Designing an antibody Fv against a Thermodesulfobacteriota S4 domain protein

A single lysine, set within a run of arginines, marks the site on this RNA-binding S4 domain-containing protein from Thermodesulfobacteriota. The basic loop that carries it lies beside a helix rich in leucine and alanine. The target sequence may represent just one domain of the protein.

Target sequence: MTEQAVRSAVIHTPFIELDKLLKRENLAATGGEAGLLIAAGLVRVNGEIERRKRRKLYPGDRVATGEKRLEVVTVLQE

Starting Fv, heavy and light chains: VH: EVQLVESGGGLVQPGGSLRLSCAASGFTSSNSNMHWVRQAPGKGLEWVASIVTFIGSTSYADSVKGRFTISADTSKNTAYLQMNSLRAEDTAVYYCARLSVDDDEDDDDYLIKKLYWGQGTLVTVSS VL: DIQMTQSPSSLSASVGDRVTITCRASQSDLHTLAWYQQKPGKAPKLLIYSGSNLESGVPSRFSGSRSGTDFTLTISSLQPEDFATYYCQQLYDPRLTFGQGTKVEIK

Predicted complex (target, then binder):
């Protein structure tokens, strides 16, 4: 087992939608790419395949796409 | 007008190789989720391989792992299936299919998904 | 892996009959299911996408519905051109999964 990389995705709002997070974090260049990742079942939220492009992500939620992993955090809480 | 055109099928001996191509046209994006699906004579549809072109993610049916390789050239809007170590049971019509997704809209939480299909190319593996 | 159980494997019907074909998904993700018609020597033709959406140009006698993990394709009044093989299909974790097919034959 190699090291597991998780980086923080800082938000300033109570939540961020999944497709917006993927774009903002450069995991997808466009809404179309974000939609394709989600539709293909390549995006997991908290370990489960997420199929909703507008899934709300709150602080503490973990998003994975392929080998890239993010933990959603807030500036004021972190 | 969207279109998918497969090519590269033909007759090949067991143990041989073929490379199939799937040329896409009329789509507004070169980024895609492409699939190969085959149908042996008189049989149902069998998924073979998939690729998400802009991240290079690939997946394969167990029956072809290690023998077939899916790839894409996004600059040509073309996906490929490299088939090595061919066997008689690989005889089939091979279709390519491309996932289309409604990537933006209103308050719909769920994506609308369609597959577009090519006309197929026949691969015959026989002595 | 997702498995698709399609039934019946074949049926015989007369023109004008109501025909029902069922596909049961092994996973709870129910929003990606499509129905296809295939005639000999031709590529599958999309009838229904995303569970219940009718593809453009497909006659309104075709409809798709869902009850739990069971999806149903209905042909309300079978026409001569509807004798074909029908497949359900789901996209999950980029692989496609197909039902085994239902051959609709003339009685």
């Amino acid at each position: 087992m190699t090291e597991q990389a998780v980086r923080s995705a800082v938000i300033h709002t109570p939540f961020i939608e999944l497709d917006k997070l993927l774009k903002r974090e450069n995991l997808a260049a466009t809404g179309g790419e974000a939609g394709l990742l989600i539709a293909a079942g390549l995006v997991r939220v908290n370990g489960e395949i997420e199929r909703r492009k507008r899934r709300k992500l709150y602080p503490g939620d973990r998003v994975a796409t392929g080998e890239k992993r993010l933990e959603v955090v807030t500036v004021l809480q972190e | 007008e969207v279109q998918l055109v497969e090519s590269g099928g033909g007759l090949v001996q067991p143990g041989g190789s073929l490379r199939l191509s799937c040329a896409a046209s009329g789509f507004t994006s070169s980024n895609s989720n492409m699939h190969w699906v085959r149908q042996a004579p008189g049989k149902g549809l069998e998924w073979v391989a998939s690729i998400v072109t802009f991240i290079g993610s690939t997946s394969y049916a167990d029956s072809v792992k290690g023998r077939f390789t899916i790839s894409a050239d996004t600059s040509k809007n073309t996906a490929y299936l490299q088939m090595n170590s061919l066997r008689a049971e690989d005889t089939a019509v091979y279709y390519c299919a491309r996932l289309s997704v409604d990537d933006d809209e209103d308050d719909d939480d769920y994506l609308i998904k369609k597959l577009y299909w090519g006309q197929g190319t026949l691969v015959t593996v026989s002595s | 892996d997702i498995q698709m159980t399609q039934s019946p494997s074949s049926l015989s019907a007369s023109v004008g009959d109501r025909v029902t074909i069922t596909c049961r998904a092994s996973q709870s993700d129910l929003h990606t299911l499509a129905w296809y018609q295939q005639k000999p020597g031709k590529a599958p033709k999309l009838l229904i996408y995303s569970g219940s959406n009718l593809e453009s140009g497909v006659p309104s006698r075709f409809s798709g519905s869902r009850s739990g993990t069971d999806f149903t394709l209905t042909i309300s009044s079978l026409q001569p051109e509807d004798f074909a093989t029908y497949y359900c299909q789901q996209l999950y974790d980029p692989r496609l999964t197909f039902g085994q097919g239902t051959k609709v034959e003339i009685k």

Residues are numbered sequentially along each chain, not by an antibody scheme. All structures and binding changes here come from computer prediction, and none was measured at the bench. The starting Fv, which has no reliable placement on the target, is the first working design.

Step 1. Heavy N31R leaves predicted binding about where it was. This CDR-H1 position trades a small neutral amide for a long positive side chain. Neither version docks convincingly, so there are no dependable contacts to compare, and the working design keeps its asparagine.

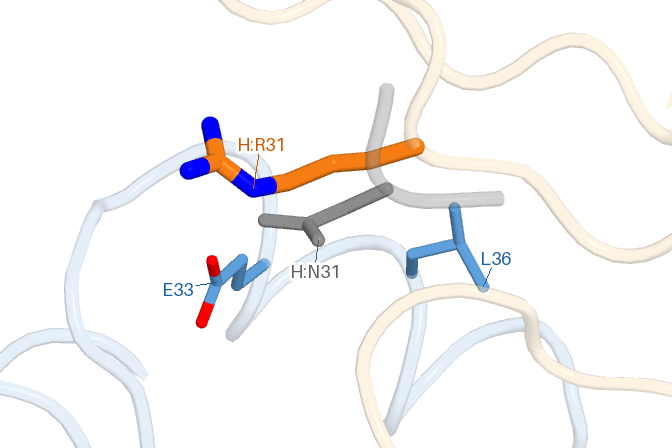
Heavy N31R near target E33 and L36, with the old side chain in gray, the new one in orange and target residues in blue. Here and below, any dashes link polar atoms that lie close in one sampled model; only those that persist from model to model count as bonds in the text.

Step 2. Heavy D103E is computed to be favorable. The Fv now settles into a pose, with the CDR-H3 glutamate just reaching target K53. Glutamate carries the same charge as aspartate one carbon farther out, which may help it approach the basic loop, though so faint a contact is only a partial explanation. The mutation joins the working design.

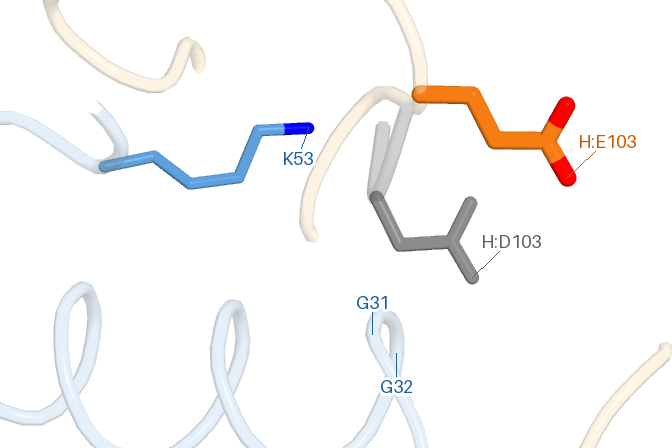
Heavy D103E with target G31, G32 and K53.

Step 3. Heavy F54R is predicted to bind far worse. The CDR-H2 phenylalanine rests against target E33, L36 and L37 on the helix, and with arginine the pose becomes uncertain. Although arginine could in principle pair with the glutamate, the two leucines probably need a nonpolar partner. Phenylalanine stays.

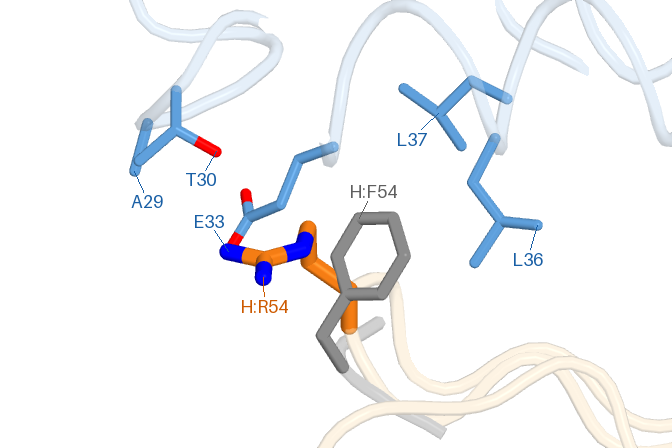
Heavy F54R laid onto the earlier design's pose, with target A29, T30, E33, L36 and L37.

Step 4. Heavy S57R underperforms in silico. The serine, also in CDR-H2, only grazes target L42, and the arginine variant has no dependable placement. A bulky charged group may be hard to accommodate beside that leucine. The mutation is dropped.

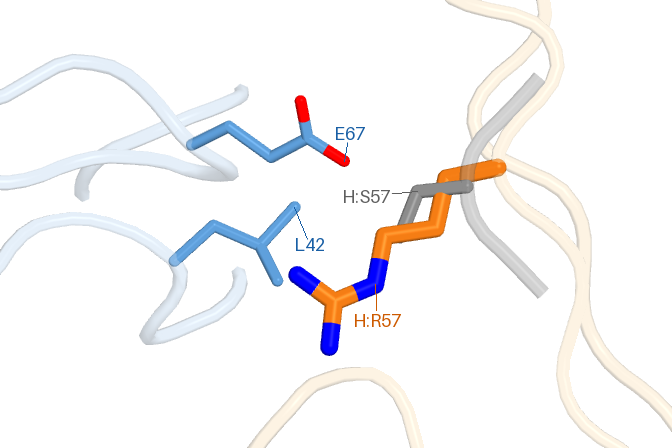
Heavy S57R with target L42 and E67.

Step 5. Heavy E105Q/light D93L is computed to be unfavorable. Beforehand, heavy E105 in CDR-H3 forms a salt bridge with target R54, while light D93 in CDR-L3 lightly touches target G41, R44 and I49. Afterward, the docking is unreliable. Removing two negative charges near target arginines plausibly costs attraction, but neither mutation can be blamed individually. Both acids remain.

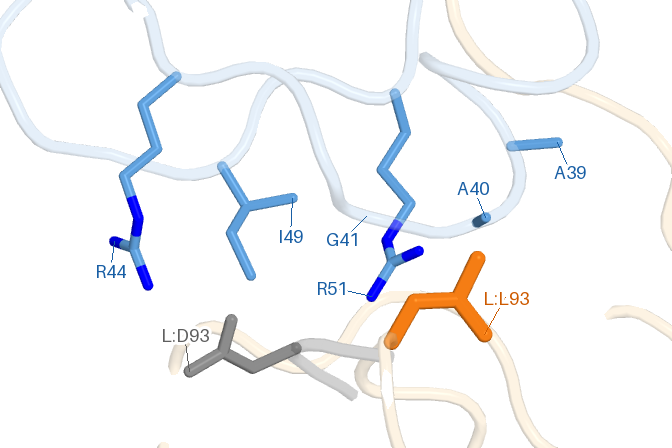
Light D93L, from the double mutant laid onto the earlier design's pose, with target A39, A40, G41, R44, I49 and R51.

Step 6. Light P94A outperforms the working design in silico. Like the proline, the CDR-L3 alanine lies against target L42, and it adds a main-chain hydrogen bond to the backbone of target A40. Proline has no amide hydrogen to donate, so freeing that group is a likely source of the gain. Elsewhere, heavy V52 loses its packing with target L42 and heavy E105 loses its salt bridge to target R54. The alanine is carried forward.

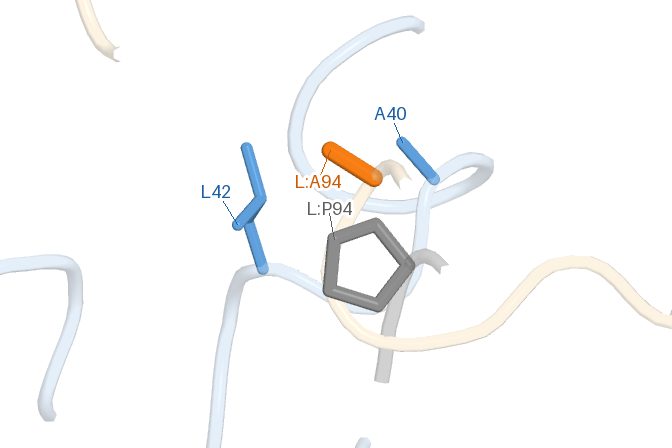
Light P94A with target A40 and L42.

Step 7. With heavy F54L, the Fv is predicted to bind much worse. The phenylalanine's contacts with target E33, L36 and L37 give way to an unsettled pose. Since leucine is also nonpolar, hydrophobicity alone seems insufficient, and the broad, flat ring may matter. The working design is unchanged.

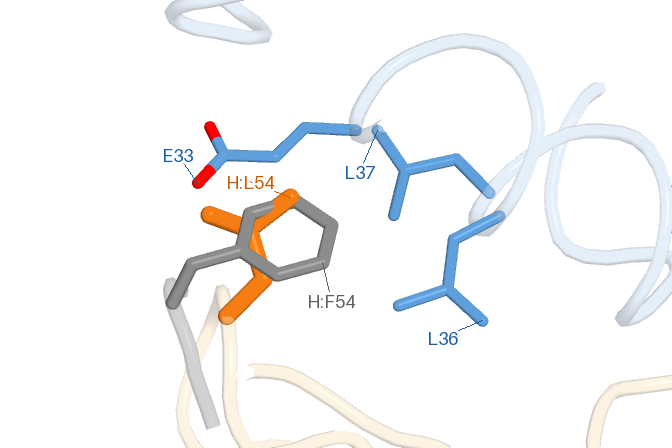
Heavy F54L with target E33, L36 and L37.

Step 8. Heavy S100G is computed to be roughly neutral. Neither serine nor glycine at this CDR-H3 position makes lasting contact with the target. Neighboring heavy L99 gains packing against target A39, without a clear overall benefit. Serine is retained.

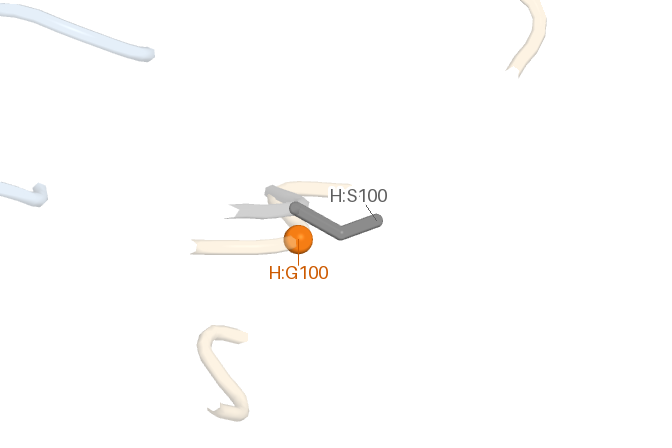
Heavy S100G, with no target residue close enough to be drawn.

Step 9. Heavy S29L is computed to be strongly unfavorable. The CDR-H1 serine has no steady contact with the target, yet the leucine variant loses its reliable pose. The contacts do not explain this, although a change in loop shape is one possibility. The mutation is discarded.

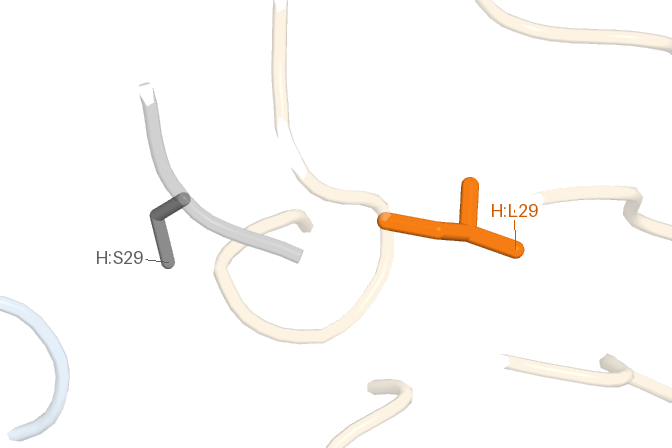
Heavy S29L laid onto the earlier design's pose, with no target residue close enough to be drawn.

Step 10. Light A94F underperforms in silico by a wide margin. Alanine provides the backbone hydrogen bond to target A40 and packing against target L42, whereas phenylalanine leaves the Fv without a clear placement. Phenylalanine still has an amide hydrogen, so its bulk is the likelier problem. Together with step 6, this suggests a position that needs both a free backbone amide and a small side chain. Alanine stays.

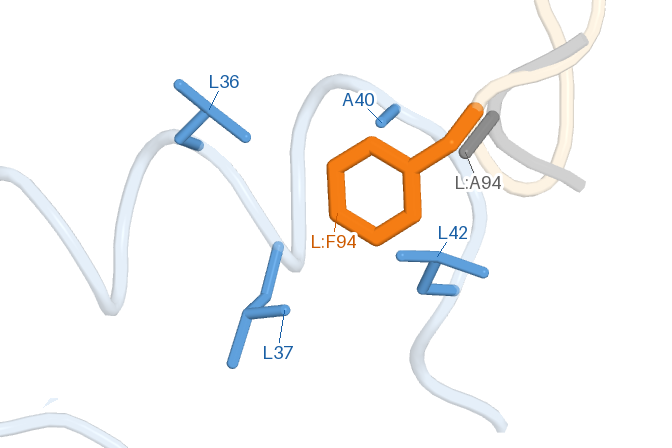
Light A94F laid onto the earlier design's pose, with target L36, L37, A40 and L42.

Step 11. Heavy I55M is predicted to bind worse. Both residues merely brush target L37 from CDR-H2, and the variant even gains packing between heavy L99 and target A39. These contacts do not account for the decline. The branched isoleucine may support the loop better than flexible methionine, and it remains in the working design.

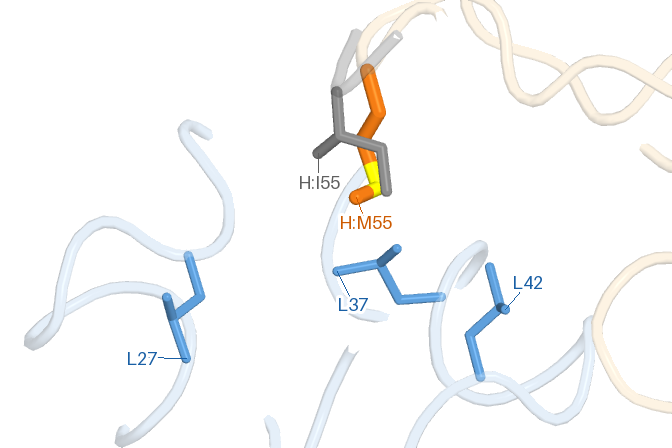
Heavy I55M with target L27, L37 and L42.

Step 12. Light Y92R is predicted to bind better. The CDR-L3 tyrosine hydrogen bonds to target R44 and lies against target I49. Arginine keeps the isoleucine contact, presumably through its aliphatic stem, but gives up the hydrogen bond and brings positive charge near target R44 and R51. Heavy L99 gains packing with target A39, but it also does so in steps 8 and 11 without an improvement. The contacts therefore leave the gain unexplained. The working design takes the arginine.

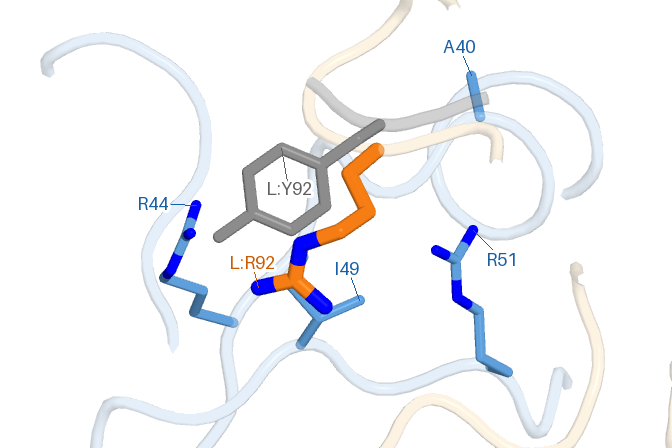
Light Y92R with target A40, R44, I49 and R51.

Step 13. Heavy S32A/K113A is computed to be favorable. In CDR-H1, position 32 skims target L36 both before and after. In CDR-H3, the lysine packs against target A39, which the alanine only just touches. New interactions appear elsewhere: salt bridges from heavy E103 to target K53 and from heavy D108 to target R54, and a hydrogen bond from light T32 to target R51. Smaller side chains and one less positive charge may let the Fv sit better against the basic loop, but the two contributions cannot be separated. Both mutations are kept.

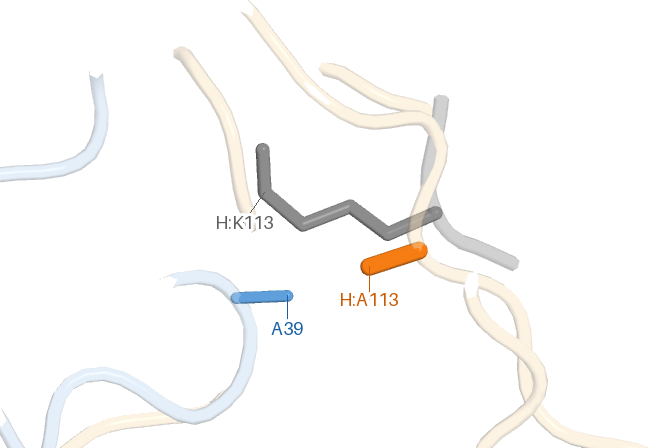
Heavy K113A, from the double mutant, with target A39.

Step 14. Heavy F54V underperforms in silico. Valine keeps the contacts with target E33 and L37 but loses target L36. Heavy V52 and I55 gain packing against target L42 and L37, respectively, which apparently does not compensate. The pose survives, unlike with arginine or leucine, perhaps because the working design is now better anchored elsewhere. All three replacements are consistent with a preference for the ring, which is retained.

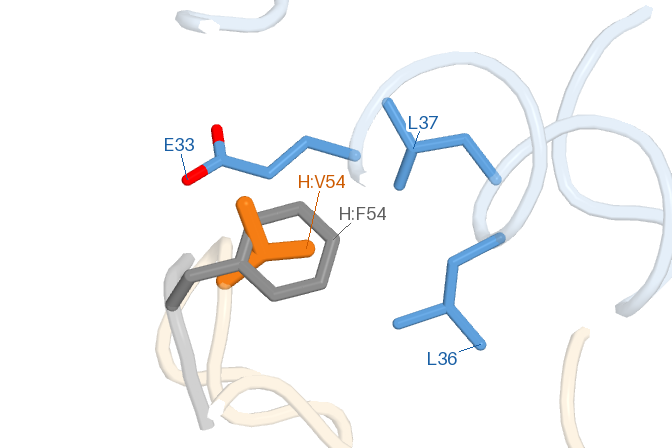
Heavy F54V with target E33, L36 and L37.

Step 15. Heavy N31R, now on a docked working design, again makes little difference to predicted binding. Asparagine hydrogen bonds to target E33 and packs against it, while arginine keeps the packing and forms a salt bridge. One polar interaction seems to substitute for the other, so asparagine stays.

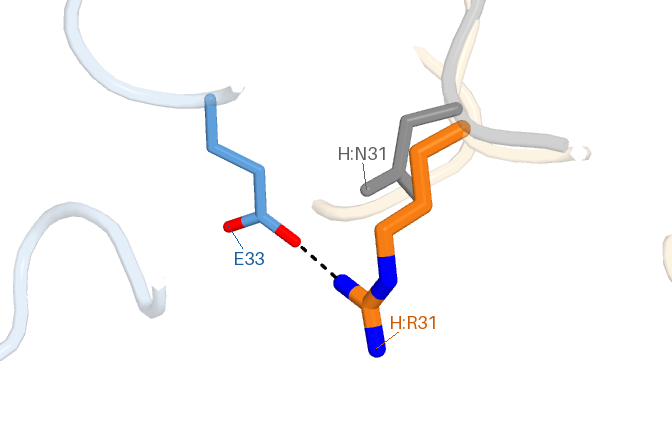
Heavy N31R with target E33.

The best design overall is the one from step 13, carrying heavy S32A/D103E/K113A and light Y92R/P94A. It is predicted to bind far better than the starting Fv, and its interface is modelled with confidence.

Final Fv: VH: EVQLVESGGGLVQPGGSLRLSCAASGFTSSNANMHWVRQAPGKGLEWVASIVTFIGSTSYADSVKGRFTISADTSKNTAYLQMNSLRAEDTAVYYCARLSVDEDEDDDDYLIAKLYWGQGTLVTVSS VL: DIQMTQSPSSLSASVGDRVTITCRASQSDLHTLAWYQQKPGKAPKLLIYSGSNLESGVPSRFSGSRSGTDFTLTISSLQPEDFATYYCQQLRDARLTFGQGTKVEIK

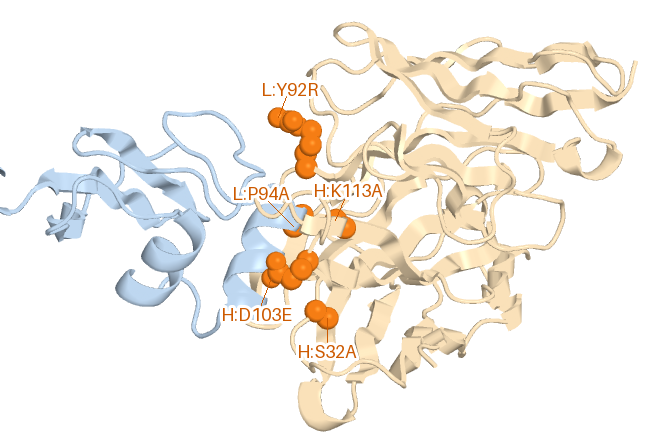
The whole final complex, with the target in pale blue, the Fv in pale orange and side chains that differ from the start as orange spheres.

For this target, the predictions favor nonpolar side chains along the helix. Heavy F54 covers target E33, L36 and L37, and phenylalanine is preferred to every replacement tried. Heavy L99, V101 and L111 together cover target G35, L36, I38, A39 and A40, though these three are never mutated. At heavy 31, either asparagine or arginine can partner target E33.

At the end of the helix, the predictions favor close backbone contact from CDR-L3. Light D93 hydrogen bonds to the main chain of target A40 and G41, and light A94 to that of target A40. Position 94 appears to need a small residue with a free amide.

Around the target's basic residues, the favored design supplies acids: heavy E103 for target K53, heavy D108 for target R54, light D29 for target R51 and light D93 for target R44. Heavy D109 and Y110 and light H31, T32 and L91 add packing or hydrogen bonds along the basic loop. Charge matching is not the whole story, since light R92 is favored on target I49 despite the nearby arginines.

The predictions weigh against replacing heavy F54, placing proline or a bulky ring at light 94, and removing the acids at heavy 105 and light 93 together. They also disfavor leucine at heavy 29, methionine at heavy 55 and arginine at heavy 57, all positions with little direct contact with the target.